# Fitting an antibody to a charged helical surface

Charged side chains are comfortable in water, and a binder that covers them must offer something in return. That is the problem at this site on a bacterial tetratricopeptide repeat protein, where arginines mingle with glutamates and nonpolar residues.

Target sequence: MPSSDLTARMYFDQGQTAFTRGDYSGAEEYFKKAVEKDPQYHEAHRFLAESFEKQGFAHRARNAWERLHRITRDTAEQAEIKKRIDAL

Starting antibody Fv: VH: QVQLQQSGDDLVKPGASVKLSCKASGYTFTNYDMDWIKQRPGQGLEWIGRIYPYNGITYYNEIFKGKATLTVDISSSTAYIQLSSLSSEDSAVYFCARPDELDDVLAYWGQGTSVTVSS VL: DIQMTQSPASLSASVGETVTITCRTSGDGSDDLAWYQQKQGKSPQLLVYNVNELADGVPSRFSGSGSVTQYTLKISSLQPEDFGNYYCQHPSYDSGTFGGGTKVEIK

Predicted starting complex, target first:
């Protein structure tokens, strides 16, 4: 679900633009801002974790996936996230 | 604007328990973890544990399991640490500190509460 | 569980000198470290996060560096207000292990 916060969505869109261009450090910065505006923004947390993975920051990626996991209520999604964590 | 106001210093007897408080203001209490740190006189910092107020999830340093219990009261934006079976080794300053959501670094600290355990 | 070994345990220096504090970690794949300053009688304050990023308001004479298992905090041109204790920390979602600390004293 997208955030109801317009500023968070703007940061997320900027992060996705950077991510698509392979600018994973820039993407990380924008996704952090999205999460700061809306700490429950599931998709922003997911892409933040993926941005860390793309940069080779396994520890930071694991932290970001765990933060997504603890706010996720859907059991199937929780299991998917755990698989991503275990693969790190 | 973020402020963490801790309860006053305590003098307690061995074997007793004490409950320390940390009242948060200037941010949405449920959006951020709260950490507790111990510092004995003239000693370094010792991480005790972390609580996530949104759903009460806790993480403990193994050496404090059974000694420390972390809780929150969301309605008053207050975090608590309860220390049980007090001994002289529990005499210390106890800090609450709020990690930043993304970096887990402790950007905001309370002023500390001194606990003195005396016979 | 990451273990942190900080050195030296204490040092004495004059105002204007450059000092270096080292933190060694025990774990593989650590990609994060923070530094804190604690002045006597005060709460700790964040100095450096993400290995080399200065926290807001921290003077540029502080710098962080390092990788893998060895990390360094450098204080260039030491000032009177820099005396106190310094701690490294490995931040994590479920822990926050601190190094043993370094006391910086005036010579």
């Amino acid at each position: 679900m997208p955030s109801s916060d317009l500023t968070a969505r703007m940061y997320f869109d900027q992060g996705q633009t950077a991510f698509t261009r392979g600018d994973y450090s820039g993407a990380e910065e924008y996704f952090k801002k999205a999460v700061e505006k809306d700490p429950q923004y599931h998709e922003a947390h997911r892409f933040l974790a993926e941005s860390f993975e793309k940069q080779g920051f396994a520890h930071r990626a694991r932290n970001a996936w765990e933060r997504l996991h603890r706010i996720t209520r859907d059991t199937a999604e929780q299991a998917e996230i755990k698989k991503r964590i275990d693969a790190l | 604007q973020v402020q963490l106001q801790q309860s006053g210093d305590d003098l307690v007897k061995p074997g007793a328990s004490v409950k320390l408080s940390c009242k948060a203001s200037g941010y949405t209490f449920t959006n951020y973890d709260m950490d507790w740190i111990k510092q004995r006189p003239g000693q370094g910092l010792e991480w005790i544990g972390r609580i996530y107020p949104y759903n009460g999830i806790t993480y403990y340093n193994e050496i404090f399991k059974g000694k420390a219990t972390l809780t929150v009261d969301i309605s008053s934006s207050t975090a608590y640490i309860q220390l049980s079976s007090l001994s002289s080794e529990d005499s210390a300053v106890y800090f609450c500190a709020r990690p930043d959501e993304l970096d887990d670094v402790l950007a905001y600290w309370g002023q500390g509460t001194s606990v003195t355990v005396s016979s | 569980d990451i273990q942190m070994t900080q050195s030296p345990a204490s040092l004495s220096a004059s105002v204007g000198e450059t000092v270096t504090i080292t933190c060694r970690t025990s774990g593989d794949g650590s990609d994060d470290l923070a530094w804190y300053q604690q002045k006597q009688g005060k709460s700790p304050q964040l100095l450096v996060y993400n290995v080399n990023e200065l926290a807001d308001g921290v003077p540029s004479r502080f710098s962080g560096s390092g990788s893998v298992t060895q990390y360094t905090l450098k204080i260039s041109s030491l000032q009177p207000e820099d005396f106190g204790n310094y701690y490294c920390q490995h931040p994590s979602y479920d822990s926050g292990t601190f190094g043993g600390g370094t006391k910086v004293e005036i010579k």

H: and L: mark the binder's heavy and light chains, each numbered sequentially; unprefixed residues are the target's. Every candidate is compared with the template, the best design so far. All structures and binding effects are computed, and none has been tested experimentally.

## H:Y52→E

H:Y52, in CDR-H2, rests against R70 and I71. How does affinity compare with glutamate there?

It is predicted to be far lower, and no reliable pose emerges. A charge probably cannot replace the ring's packing, even beside an arginine.

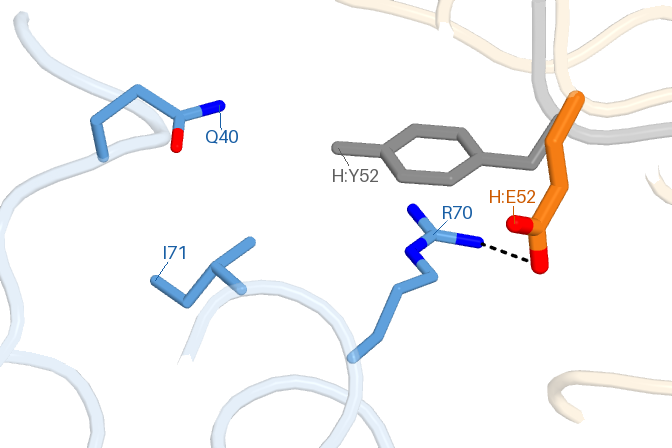
H:Y52→E near Q40, R70 and I71, with the old side chain gray, the new orange and target residues blue. The close-ups each come from a single predicted structure, whose polar contacts are dashed; the discussion ignores those that don't recur across predictions.

## H:D33→P

H:D33, in CDR-H1, forms salt bridges with R67 and R70. Would proline mature affinity?

No, it sharply erodes predicted affinity. Proline makes no lasting contact, and the lost charge pairing is a likely cost.

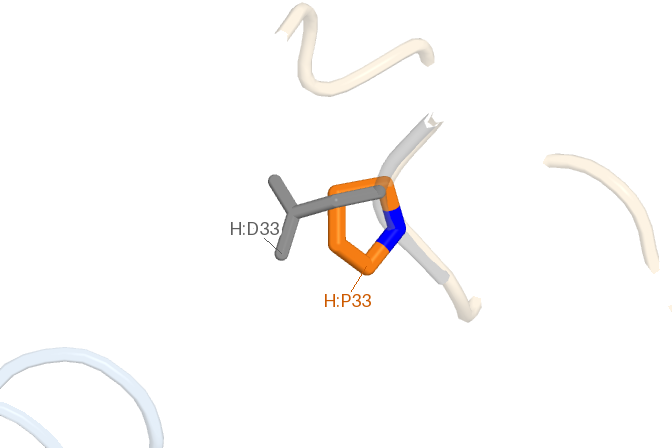
H:D33→P, with the old binder overlaid on the new pose.

## H:Y52→D, H:Y54→M, H:D104→Y, L:D31→K

H:Y52 contacts R70 and I71, H:Y54 hydrogen-bonds to R73, H:D104 pairs with R67, and L:D31 grips the stretch from F57 to R60. Is this candidate likely to be stickier?

No, it models as far less sticky, without a dependable pose. Losing two acids that face arginines may contribute, but no change is isolated.

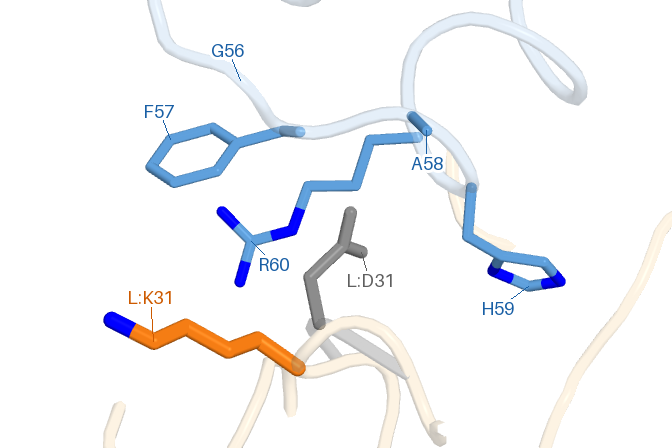
L:D31→K beside F57, A58, H59 and R60.

## L:D32→W

L:D32, in CDR-L1, only grazes H59 and R60. Does tryptophan improve or spoil binding?

Neither, by prediction, so the template stays. The ring lies against H59, R60 and N63, but contacts lost elsewhere may offset this.

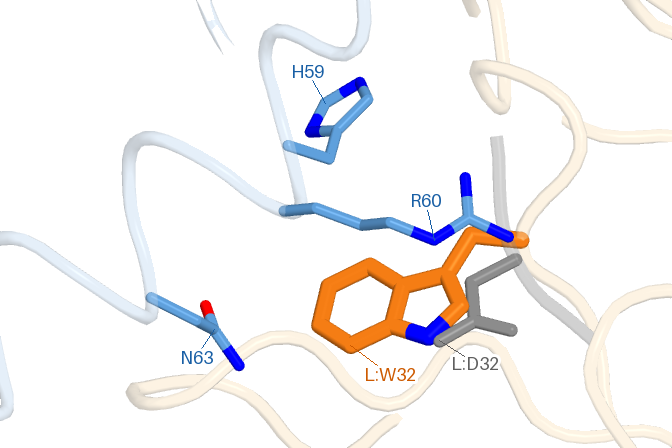
L:D32→W with H59, R60 and N63.

## L:D31→V

L:D31 hydrogen-bonds to the backbone from A58 to R60 and forms a salt bridge with R60. Is valine bad news?

The computed news is neither good nor bad, and the change is dropped. Valine makes no steady contact, but neighboring L:D32 takes over the salt bridge, apparently compensating.

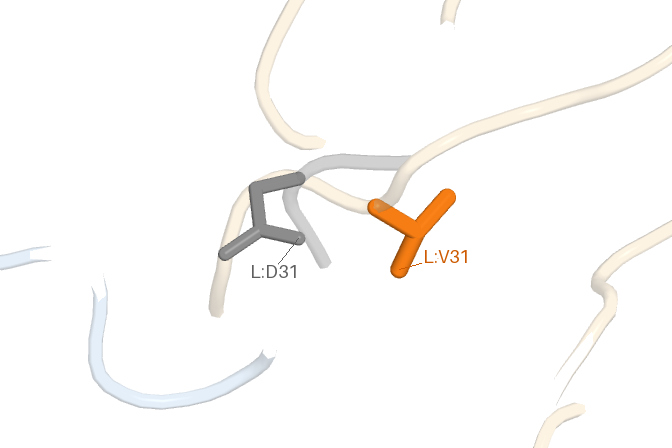
L:D31→V, with the old binder superimposed on the new pose.

## H:D33→P, H:Y52→V, H:Y54→D, L:G29→D

H:D33 pairs with R67 and R70, H:Y52 covers R70 and I71, H:Y54 bonds to R73, and L:G29 has no regular partner. Do these changes impair binding?

No, predicted binding is about level, and the template stands. H:V52 still meets R70, while H:P33 and L:D29 hardly touch the target. A new salt bridge from H:D54 to R73 may help offset the proline, which was costly alone.

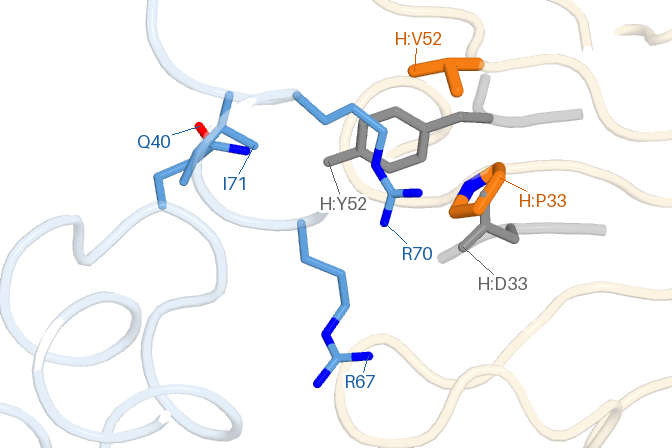
H:Y52→V and H:D33→P near Q40, R67, R70 and I71.

## H:E101→V

H:E101, in CDR-H3, holds R67 by a salt bridge and a backbone hydrogen bond. How does affinity compare with valine?

Predicted affinity is higher, and this becomes the template. Valine keeps the backbone bond and nestles against V35 and E36. Nonpolar packing seems worth more here than a salt bridge made close to acidic E36.

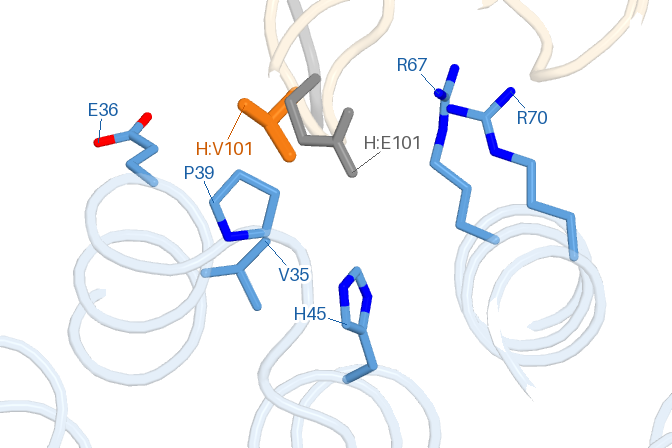
H:E101→V among V35, E36, P39 and R67.

## H:Y59→F

H:Y59, in CDR-H2, just brushes R70. Would removing its hydroxyl mature affinity?

No, modeled affinity erodes. Phenylalanine makes no stable contact, and light-chain hydrogen bonds to N63 and E66 disappear. The local contacts do not explain this well.

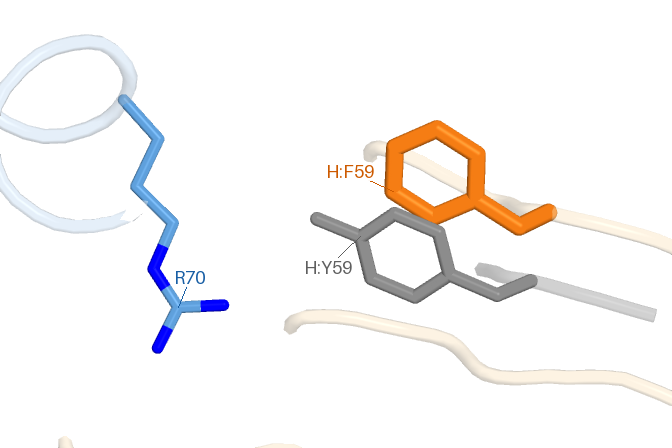
H:Y59→F beside R70.

## H:D33→H

In this template, H:D33 pairs with R70. Is histidine likely to be stickier?

No, it is expected to be far less sticky. Histidine scarcely reaches R70. As with the lone proline change, the missing negative charge is the probable cause.

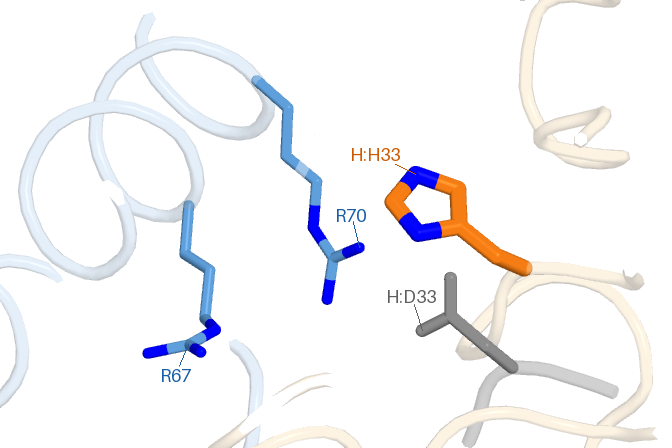
H:D33→H near R67 and R70.

## H:L102→V

H:L102, in CDR-H3, leans on V35. Does valine improve or spoil binding?

It improves predicted binding and joins the template. Valine settles against K32 and L48, suggesting that a shorter side chain seats better between the helices.

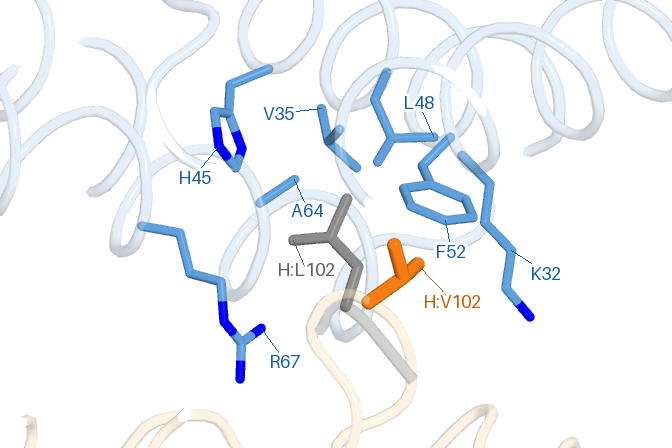
H:L102→V among K32, V35, L48 and F52.

## H:Y52→D, H:V102→Y, L:N50→W, L:Y93→I

H:Y52 contacts Q40, R70 and I71, and H:V102 contacts K32 and L48. L:N50 skims R60, while L:Y93 bonds to N63 and E66. Is this combination bad news?

Yes, predicted binding weakens. Yet H:D52 pairs with R70, H:Y102 bonds to E36, L:W50 meets F52 and R60, and L:I93 spreads along the helix from N63 to R70. These gains may not repay the two lost tyrosines.

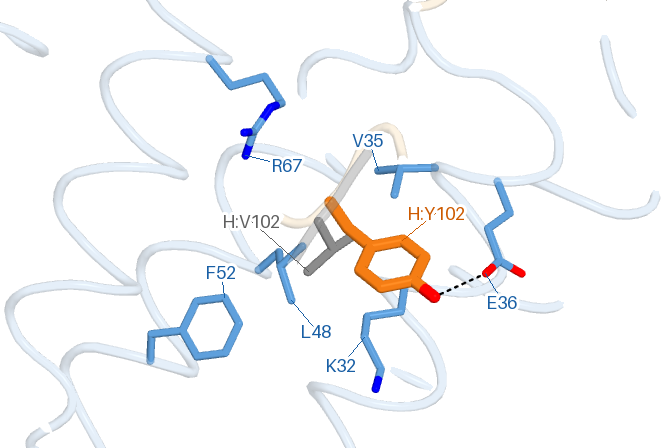
H:V102→Y with K32, V35, E36 and L48.

## H:Y52→K, H:V101→A, H:D104→S, L:Y93→N

H:Y52 covers R70 and I71, H:V101 touches P39 and R67, H:D104 pairs with R67, and L:Y93 holds N63 and E66. Is binding impaired?

Yes, severely in the model. H:A101 keeps its contacts and L:N93 bonds to N63, E66 and R67. However, H:K52 puts positive charge beside R70 and H:S104 gives up the salt bridge, and both may hurt.

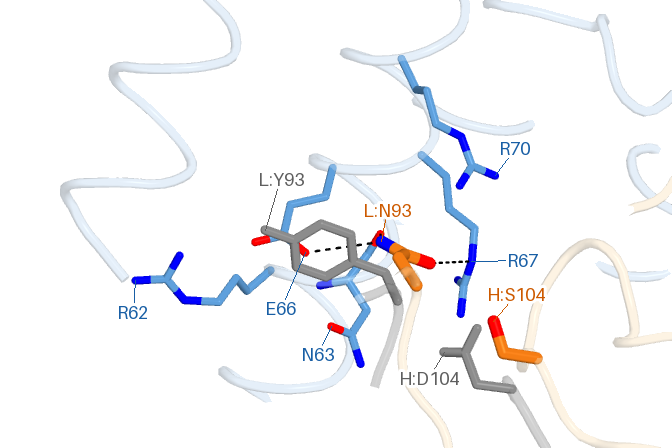
L:Y93→N and H:D104→S near N63, E66, R67 and R70.

## H:N55→R, L:D32→V, L:S92→R, L:D94→T

H:N55 grazes R70, L:D32 grazes H59 and R60, L:S92 bonds to N63, and L:D94 has no steady partner. How does this candidate's affinity compare?

It is computed to be higher, and all four changes enter the template. H:R55 bonds to the R70 backbone and lies along R73, L:V32 presses on H59 and R60, and L:T94 brushes E66. Added packing may outweigh the like charges of H:R55 near R73 and L:R92 near R62, though no single change can be credited.

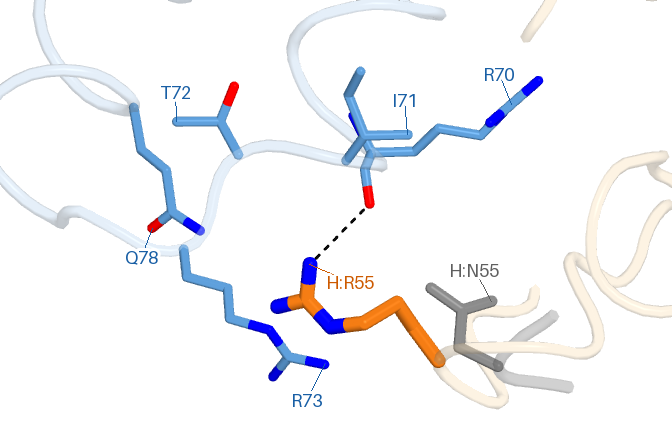
H:N55→R beside R70, I71, T72 and R73.

## H:D103→G, L:P91→Y, L:R92→K, L:Y93→I

H:D103 barely meets R67, the L:P91 backbone bonds to N63, and L:R92 sits near R62. L:Y93 lines the helix and bonds to R70. Would these changes mature affinity?

No, expected affinity falls. H:G103 and L:K92 make little or no contact, and L:Y91 keeps the backbone bond. L:I93 retains the packing but cannot hydrogen-bond to R70, which may contribute.

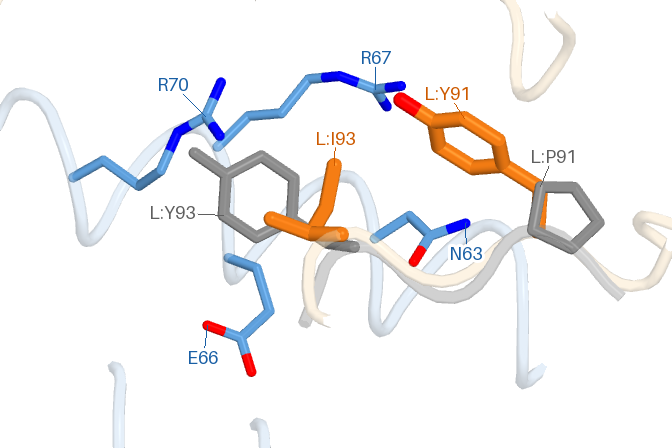
L:Y93→I and L:P91→Y with N63, E66, R67 and R70.

## H:R55→Y

H:R55 bonds to the R70 backbone and rests on R73. Is tyrosine likely to be stickier?

No, predicted binding is about unchanged, so arginine stays. The ring contacts I71 and R73; relief from repulsion perhaps balances the lost hydrogen bond.

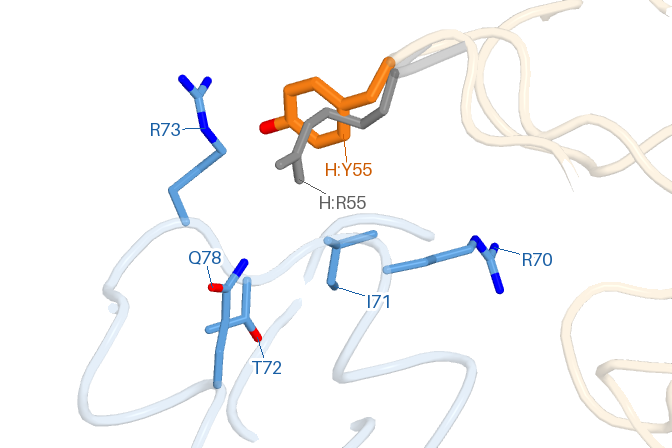
H:R55→Y beside R70, I71 and R73.

## H:I57→R, H:D103→N, H:D104→S, L:G29→T

H:I57 rests on R70, H:D103 grazes R67, H:D104 holds N63 and R67, and the L:G29 backbone bonds to H59. Does this set improve or spoil binding?

It badly spoils predicted binding, leaving no trustworthy pose. Removing two acids and adding an arginine plausibly clashes with this basic surface.

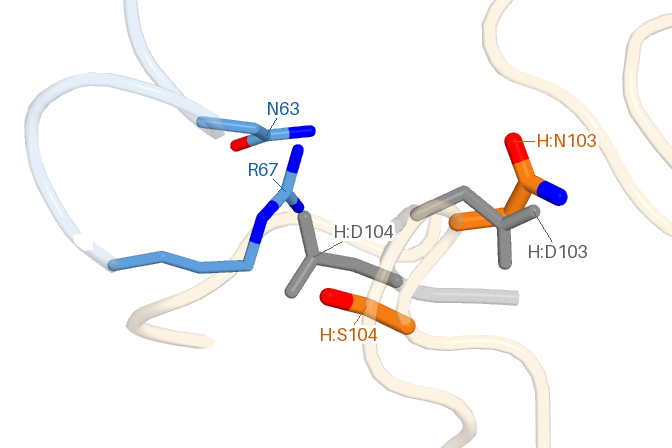
H:D104→S and H:D103→N near N63 and R67.

## What this target wants

The best design carries H:N55→R, H:E101→V, H:L102→V, L:D32→V, L:S92→R and L:D94→T. It is predicted to bind far better than the start, with a confidently modeled interface.

Final sequence: VH: QVQLQQSGDDLVKPGASVKLSCKASGYTFTNYDMDWIKQRPGQGLEWIGRIYPYRGITYYNEIFKGKATLTVDISSSTAYIQLSSLSSEDSAVYFCARPDVVDDVLAYWGQGTSVTVSS VL: DIQMTQSPASLSASVGETVTITCRTSGDGSDVLAWYQQKQGKSPQLLVYNVNELADGVPSRFSGSGSVTQYTLKISSLQPEDFGNYYCQHPRYTSGTFGGGTKVEIK

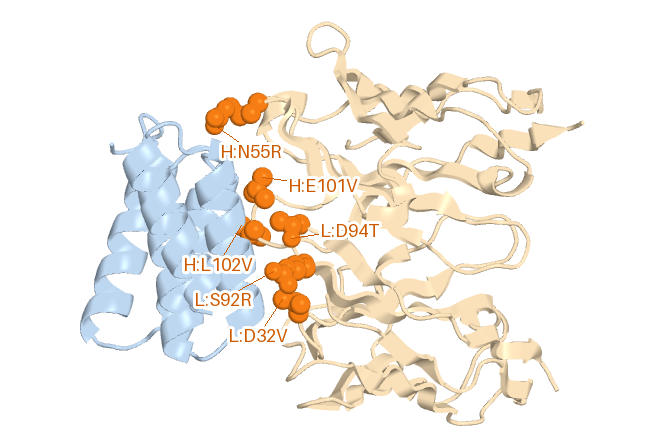
The final complex, with the target pale blue, the binder pale orange and changed side chains as orange spheres.

The predictions favor acids at H:33, facing R70, and H:104, facing R67, although H:104 is never changed alone. They favor valines at H:101 and H:102, over K32, V35 and E36. Tyrosines at H:52 and L:93 combine packing with hydrogen bonds around R70, and H:59 prefers tyrosine to phenylalanine. There is more freedom at H:55, and at L:31 and L:32 opposite H59 and R60.

The models argue against placing any charge at H:52, removing the H:33 or H:104 acids without compensation, and assuming that extra contacts mean tighter binding.